# Side-chain edits in a minibinder against a phage protein

The starting design is a 69-residue minibinder that sits against an acidic surface of a phage protein from Pseudomonadota.

Target sequence: MSEEIKLIQPAPVLRDETGSFQHPDMPDFDEGDGDKVKAWVAEQGLKVTQARLEYADESVADRYFESGDPDFSYWEPDRPEGEGWFCLAIHDTDDGPVCWWARREVTP

Starting binder sequence: RMFRRDNPARRARQQRARGFIRRSIRFFRANGRDDLADRLLREYRARIAQLFSDAFLDEVLARVEAVAQ

Folding the sequences together gives this model.
């Protein structure tokens, strides 16, 4: 099961015109695939956390929500504290844009 | 797809409704009504998935108008 798992590595974050990004080695997940996402994250040995534009600096969040415009390219998601975080995805949701930060789980 | 938007017009409406609620919270704070601001913020957080009915937004607007009078 385990001997040929390709471990995802950091990649350049190349956002499109609206500010969206998906890591090229991240699987395409569908709406409702929460269990599959959780399984993939565990298989990869990753810790994942999300930054949400909804909770960003008020000037950024207000700009996005008041506009009605899907463009969120001006949002720079905050990297979590600590070493080793890399971006998996930045995409819109019903509650506004989110950014997925991932880091290898460290086993001492 | 988790990353697709399903309905652009619906999303634009939801997006602007959130903007209105955020402005209303700040308006209440600016007018010395932290009680109303804190309540609306708690309601906003509790209702993220179900907010944005016209009735709810009208209720918020009526409170804003009452404070502004």
């Amino acid at each position: 099961m385990s001997e040929e798992i390709k471990l995802i590595q950091p990649a350049p974050v190349l956002r499109d015109e609206t500010g969206s990004f998906q890591h090229p080695d991240m699987p395409d997940f569908d709406e409702g695939d929460g269990d599959k996402v959780k399984a993939w994250v565990a298989e990869q040995g990753l810790k994942v956390t999300q930054a949400r534009l909804e909770y960003a600096d008020e000037s950024v969040a207000d700009r996005y929500f008041e506009s009605g415009d899907p463009d969120f390219s001006y949002w720079e998601p905050d990297r979590p504290e600590g070493e080793g975080w890399f971006c998996l995805a930045i995409h819109d949701t019903d509650d506004g844009p989110v950014c997925w930060w991932a880091r290898r789980e460290v086993t001492p | 797809r988790m990353f697709r938007r399903d309905n652009p017009a619906r999303r634009a409406r939801q997006q602007r409704a959130r903007g209105f609620i955020r402005r209303s919270i700040r308006f209440f704070r600016a007018n010395g009504r932290d009680d109303l601001a804190d309540r609306l913020l708690r309601e906003y957080r509790a209702r993220i998935a179900q907010l944005f009915s016209d009735a709810f937004l009208d209720e918020v607007l009526a409170r804003v108008e009452a404070v502004a009078q």

The binder's N-terminal loop rests Met2 on target Phe29, and Phe3 on target strand residues Ala89, His91 and Trp100. Helix 1 pairs its arginines with target carboxylates and sets Gln15 against target Tyr64 and Phe65. From helix 2, Tyr44 reaches target Glu54. All structures and outcomes here are computed predictions, and none has been tested experimentally.

Each mutant is made from the best design so far and compared with it. Residues belong to the binder unless marked as the target's.

## 1. Tyr44Asn

Tyr44Asn ranks far lower than the starting design. The tyrosine lies against target Glu54 and hydrogen-bonds to it, whereas the mutant cannot be placed reliably on the target. Asparagine may be too short to reach that carboxylate from helix 2.

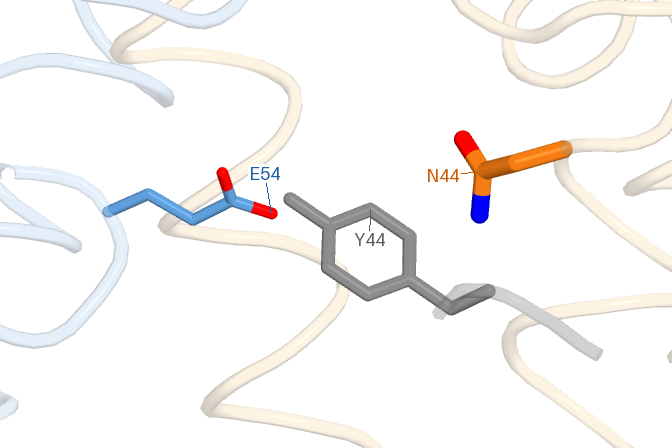
Tyr44Asn is overlaid on the earlier pose beside target Glu54, with the old side chain gray, the new one orange and target residues blue. Here and below, any dashes link polar atoms that lie close in one sampled model; only those that persist from model to model count as bonds in the text.

## 2. Arg5Leu + Arg22Tyr

Predicted binding is greatly reduced by Arg5Leu + Arg22Tyr. The edits remove salt bridges from loop residue Arg5 to target Asp92 and from helix 1 residue Arg22 to target Asp62, and no dependable binding mode remains. Lost charge pairing is a plausible cause, though neither edit is isolated.

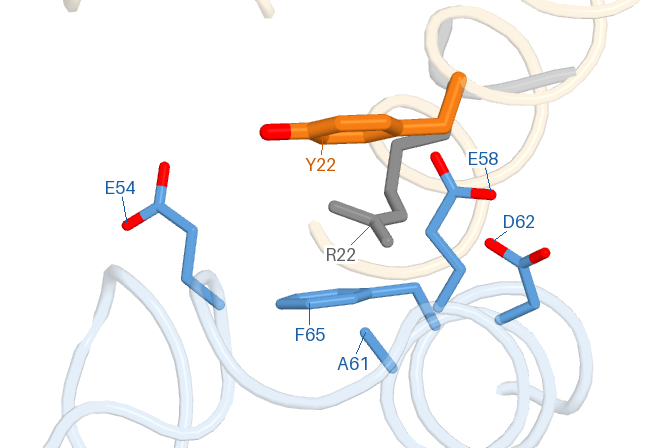
Arg22Tyr is overlaid on the earlier pose near target Glu54, Asp62 and Phe65.

## 3. Met2Arg

Met2Arg leaves predicted binding essentially unchanged and is not kept. Methionine touches target Phe29, while arginine finds no lasting partner, and neighbouring Phe3 loses contact with target His91 and Trp100. The contacts do not explain why these losses cost so little.

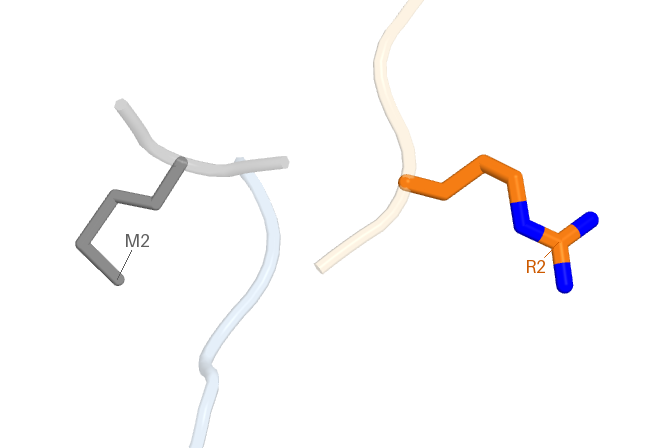
Met2Arg is shown in the new pose, with no target residue close enough to draw.

## 4. Arg16Val + Arg23Phe

The mutant Arg16Val + Arg23Phe ranks far lower. In helix 1, Arg16 makes a backbone hydrogen bond with target Phe65, and Arg23 forms a salt bridge with target Glu66. With both replaced, the binder's position is uncertain. Lost positive charge or valine's poor fit to a helix could contribute.

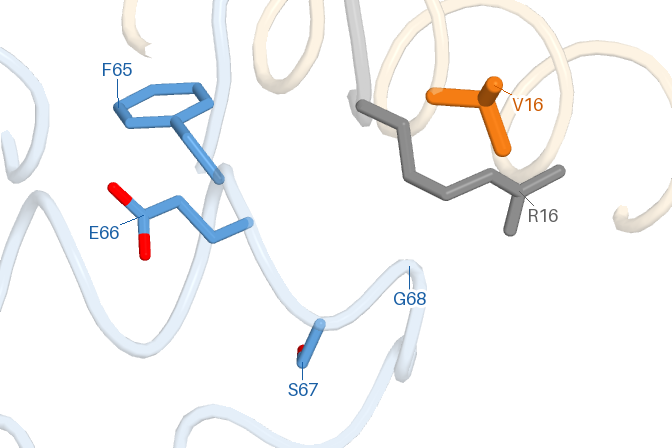
Arg16Val is shown beside target Phe65, Glu66 and Gly68.

## 5. Asp6Met + Arg22Phe

With Asp6Met + Arg22Phe, predicted binding is sharply reduced. Loop residue Asp6 has no stable partner on the target, whereas Arg22 engages target Asp62, Phe65 and the Glu54 backbone. The mutant has no reliable placement. Losing Arg22 is the likelier cause, but the paired edit leaves this unproven.

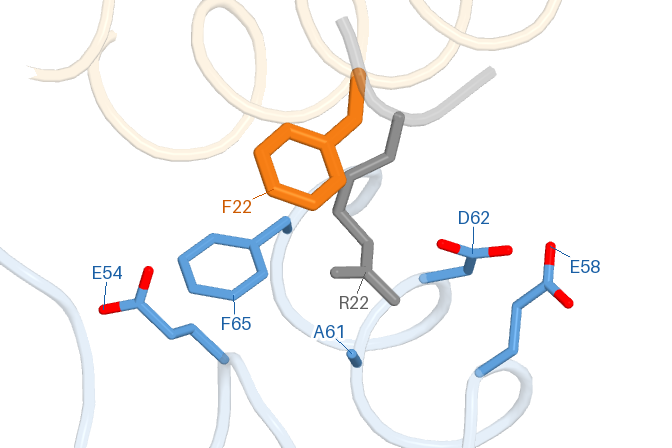
Arg22Phe is shown among target Glu54, Asp62 and Phe65.

## 6. Gln15Leu

Gln15Leu ranks far lower. From helix 1, the glutamine hydrogen-bonds to the backbone of target Tyr64 and Asp69. Leucine has similar bulk but cannot make these bonds, and the modelled complex becomes uncertain. The site appears to need the polar amide as well as close packing.

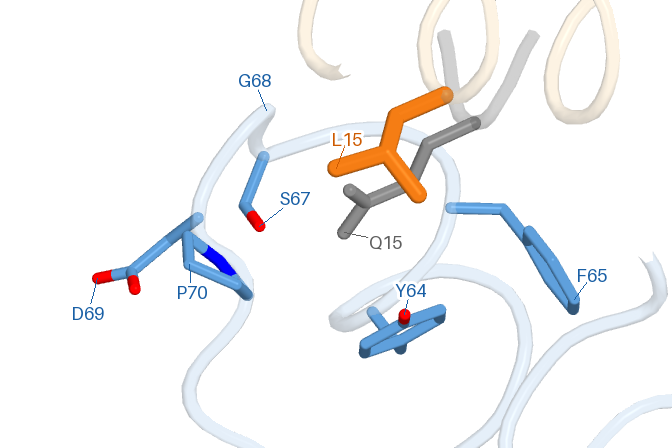
Gln15Leu is shown with target Tyr64, Phe65, Gly68 and Asp69.

## 7. Ala49Gly

Ala49Gly ranks far higher and becomes the best design so far. In the loop after helix 2, alanine makes no persistent contact, but the glycine backbone hydrogen-bonds to target Asp95. Glycine's flexibility probably lets the loop turn toward that carboxylate. Elsewhere, Arg10 gains a salt bridge with target Glu31, and Gln14 settles against target Asp94. Arg16 leaves target Phe65 and Gly68, and Arg23 loses its salt bridge with target Glu66.

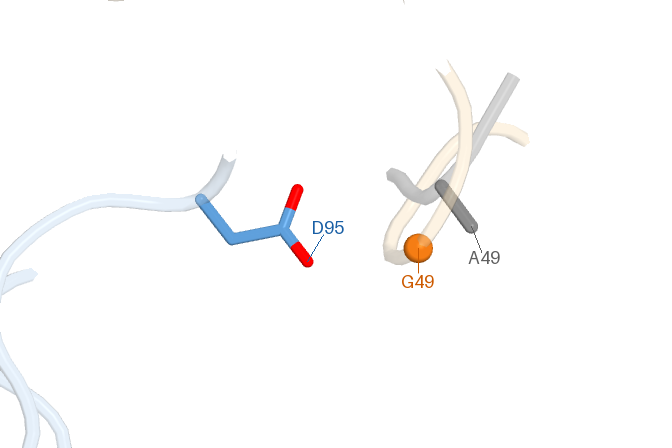
Ala49Gly is shown in the new pose beside target Asp95.

## 8. Leu51Arg

Predicted binding is reduced by Leu51Arg. This loop position trades leucine's packing against target Asp94 for a salt bridge with the same residue. Arg10 already pairs with that aspartate, so another positive charge may add too little to repay the lost packing.

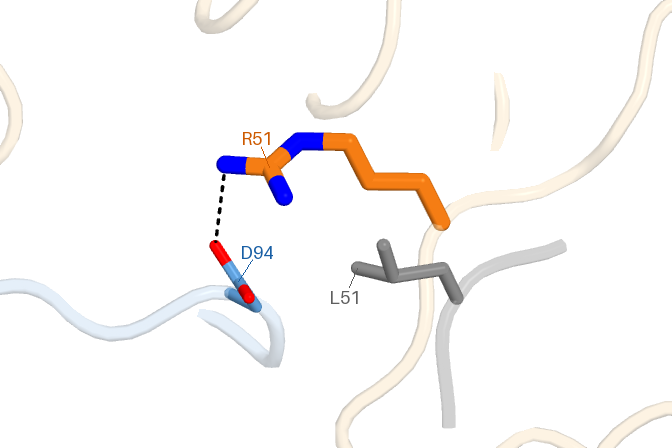
Leu51Arg is shown next to target Asp94.

## 9. Gln14Lys

The Gln14Lys mutant ranks far lower. Where glutamine in helix 1 leans on target Asp94, lysine forms a salt bridge, as does Arg4. Meanwhile, Arg10 loses its bridges to target Glu31 and Asp94. The new charge seems to displace a more useful arrangement.

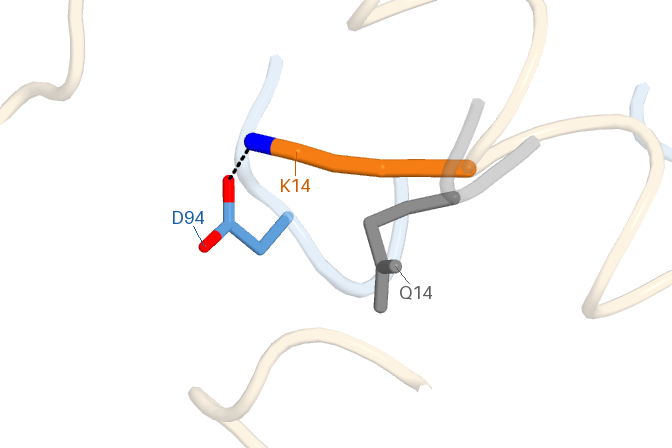
Gln14Lys is shown next to target Asp94.

## 10. Arg5Glu

Arg5Glu ranks about the same and is not carried forward. In the best design so far, Arg5 only grazes target Asp30 and Glu31, and glutamate holds no contact. Arg4 picks up a salt bridge with target Asp30, which may help the loop tolerate the charge reversal.

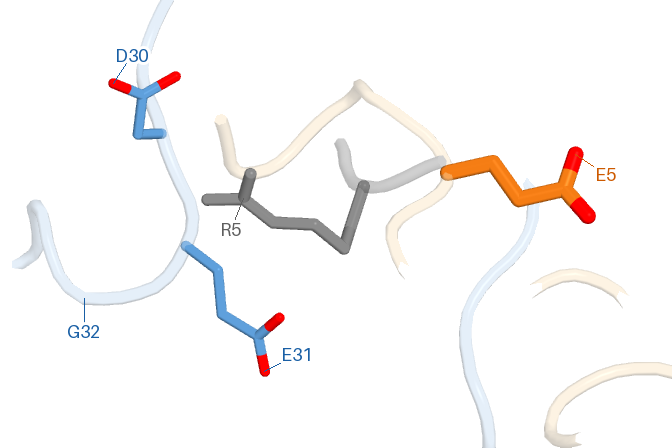
Arg5Glu is shown near target Asp30, Glu31 and Gly32.

## 11. Arg1Ser + Arg5Pro

Predicted binding is improved by Arg1Ser + Arg5Pro, and both edits are kept. Ser1 hydrogen-bonds to target Asp28 where arginine had no fixed partner, and Pro5 rests on target Asp92. Between them, Met2 gains a backbone hydrogen bond with target Phe29, and Phe3 extends its packing to target Gln22 and Met26. The N-terminal loop appears better seated, though the credit cannot be divided between the edits.

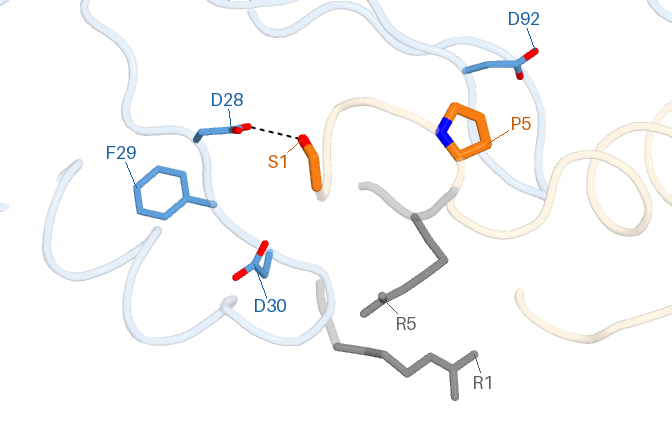
Arg1Ser + Arg5Pro is shown in the new pose with target Asp28, Phe29, Asp30 and Asp92.

## 12. Arg22Met

Arg22Met ranks lower. Arginine lies across target Ala61 and Phe65 and ends in a salt bridge with target Asp62, while methionine keeps none of these contacts. The charged tip probably holds the long side chain in place, which also fits the mutants carrying tyrosine or phenylalanine here.

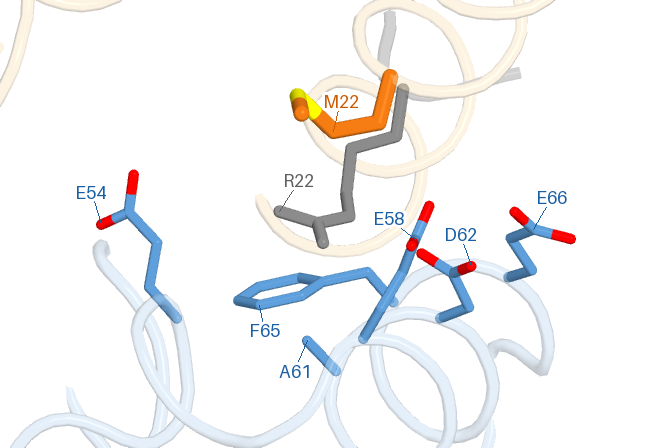
Arg22Met is shown with target Ala61, Asp62 and Phe65.

## 13. Arg11Ser + Arg23Met

For Arg11Ser + Arg23Met, predicted binding is greatly reduced. Arg11 in helix 1 hydrogen-bonds to target Tyr64, touches target Pro70 and pairs with target Asp92, whereas Arg23 merely rests against target Glu66. The mutant finds no well-defined position. The richer contacts of Arg11 suggest it is the greater loss, although it is not tested alone.

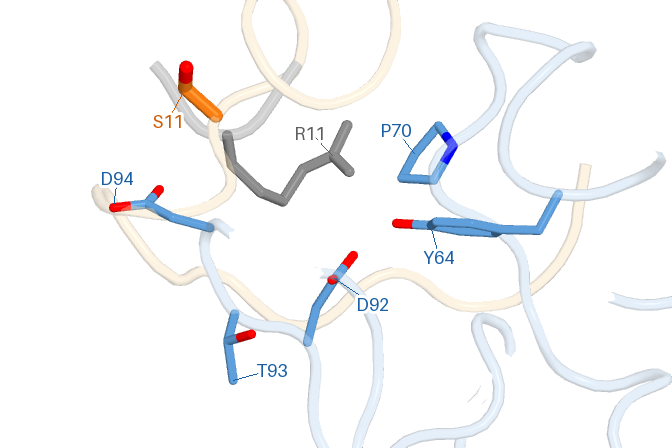
Arg11Ser is overlaid on the earlier pose near target Tyr64, Pro70 and Asp92.

## 14. Phe3Tyr + Gln15Tyr

Phe3Tyr + Gln15Tyr ranks far lower. Phe3 nestles among target residues including Met26, Phe29, His91 and Trp100, where an added hydroxyl may not fit. At position 15, a bulky ring is unlikely to reproduce glutamine's bonds to the target backbone. The mutant's pose is too uncertain to distinguish these explanations.

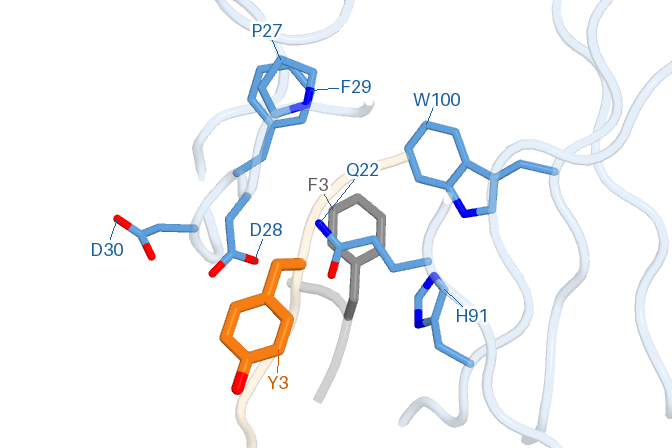
Phe3Tyr is overlaid on the earlier pose among target Gln22, Phe29, His91 and Trp100.

## 15. Arg4Asn

Predicted binding is reduced with Arg4Asn. The loop arginine forms a salt bridge with target Asp28, which the shorter, neutral asparagine does not engage. Arg11 also shifts, giving up its bonds to target Tyr64 and Asp92 for contacts with target Thr93 and Asp94. Either change could contribute.

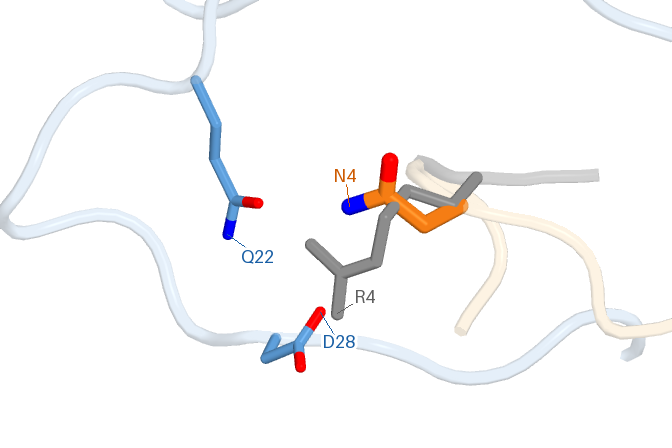
Arg4Asn is shown near target Gln22 and Asp28.

## 16. Tyr44Lys

Tyr44Lys ranks higher and is carried forward. Lysine preserves the packing against target Glu54 and replaces tyrosine's hydrogen bond with a salt bridge. Together with Tyr44Asn, this suggests that the position needs reach and benefits from positive charge. Elsewhere, Arg10 and Arg11 gain salt bridges with target Glu31, and the Ser1 backbone bonds to target Asp30, while Arg11 loses its hydrogen bond to target Tyr64 and its bridge to target Asp92.

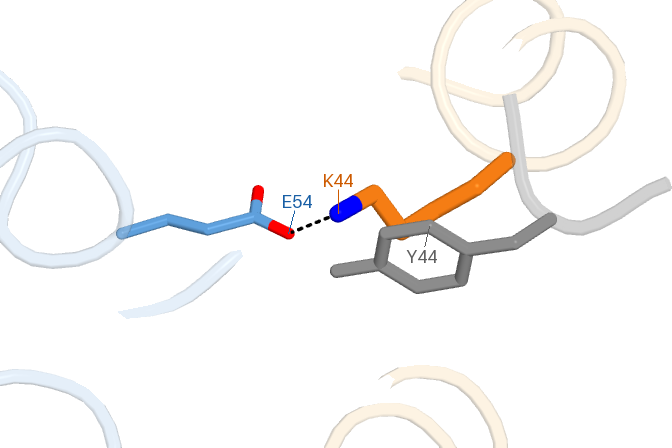
Tyr44Lys is shown beside target Glu54.

## 17. Gln14Val + Arg23Leu

The mutant Gln14Val + Arg23Leu ranks far lower. Locally, little is lost: valine still touches target Asp94, and leucine lies against target Glu66, which Arg23 only brushed. Farther away, Arg18 gains contacts with target Tyr64 and Asp92, while Ser1 and Met2 lose backbone hydrogen bonds to target Asp30 and Phe29. The pair may shift helix 1 enough to loosen the N-terminal loop.

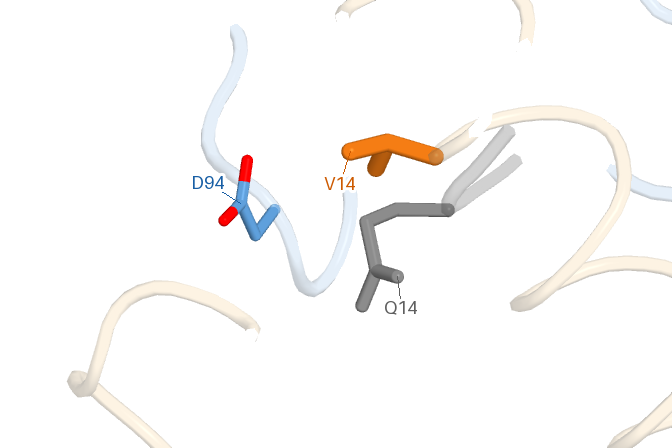
Gln14Val is shown next to target Asp94.

## 18. Ser1Gly

Ser1Gly reduces predicted binding. Serine hydrogen-bonds to target Asp28 and, through its backbone, to target Asp30. Glycine only skims target Phe29 and Asp30, and Phe3 loses touch with target Asp28. The serine hydroxyl probably helps pin down the end of the chain.

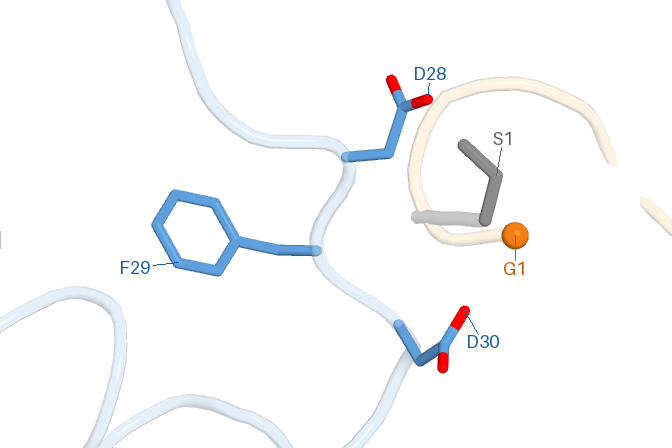
Ser1Gly is shown with target Asp28, Phe29 and Asp30.

## 19. Met2Arg + Gln15Arg

Met2Arg + Gln15Arg ranks lower. Arg2 keeps methionine's backbone hydrogen bonds but loses contact with target Val37, and Phe3 draws away from target Asp28 and Phe29. Arg15 still lies against target Tyr64 and Phe65 but lacks glutamine's bonds to the target backbone. Met2Arg alone was neutral, which points toward position 15, although that comparison predates the reseating of the N-terminal loop.

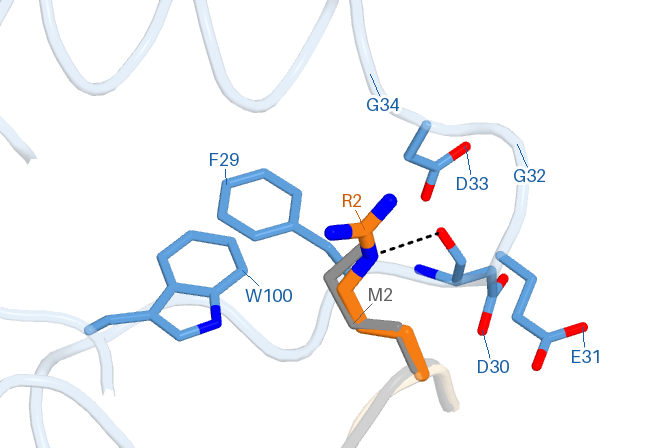
Met2Arg is shown near target Phe29, Asp30 and Trp100.

## The final design and what the target favors

The best design overall is mutant 16, which carries Arg1Ser + Arg5Pro + Tyr44Lys + Ala49Gly. It ranks far higher than the start, and its interface is predicted with confidence.

Final binder sequence: SMFRPDNPARRARQQRARGFIRRSIRFFRANGRDDLADRLLREKRARIGQLFSDAFLDEVLARVEAVAQ

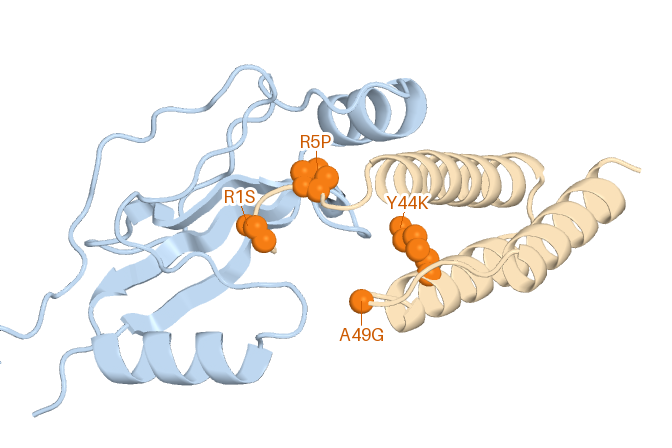
The final complex is shown with the target pale blue, the binder pale orange and the side chains that differ from the start as orange spheres.

The predictions favor a binder that meets this target's carboxylates with long, positive side chains: Arg10 and Arg11 at target Glu31 and Asp94, Arg18 at target Glu54 and Asp95, Arg22 and Arg26 around target Asp62, and Lys44 at target Glu54. They also favor glutamine at position 15 to bond with the target backbone, and glycine at position 49 to bring the binder backbone to target Asp95. The N-terminal loop does best with a small hydrogen-bonding residue at position 1, accompanied by Pro5, and with hydrophobic Met2 and Phe3 against target Phe29 and Trp100.

The same predictions argue against shortening residues 4 or 44 to asparagine, replacing Gln15, or exchanging helix 1 arginines for hydrophobic residues, most clearly at position 22. Positive charge is favored only in particular places: around target Asp94, which Arg10 already engages, neutral Gln14 and Leu51 are preferred to additional salt bridges.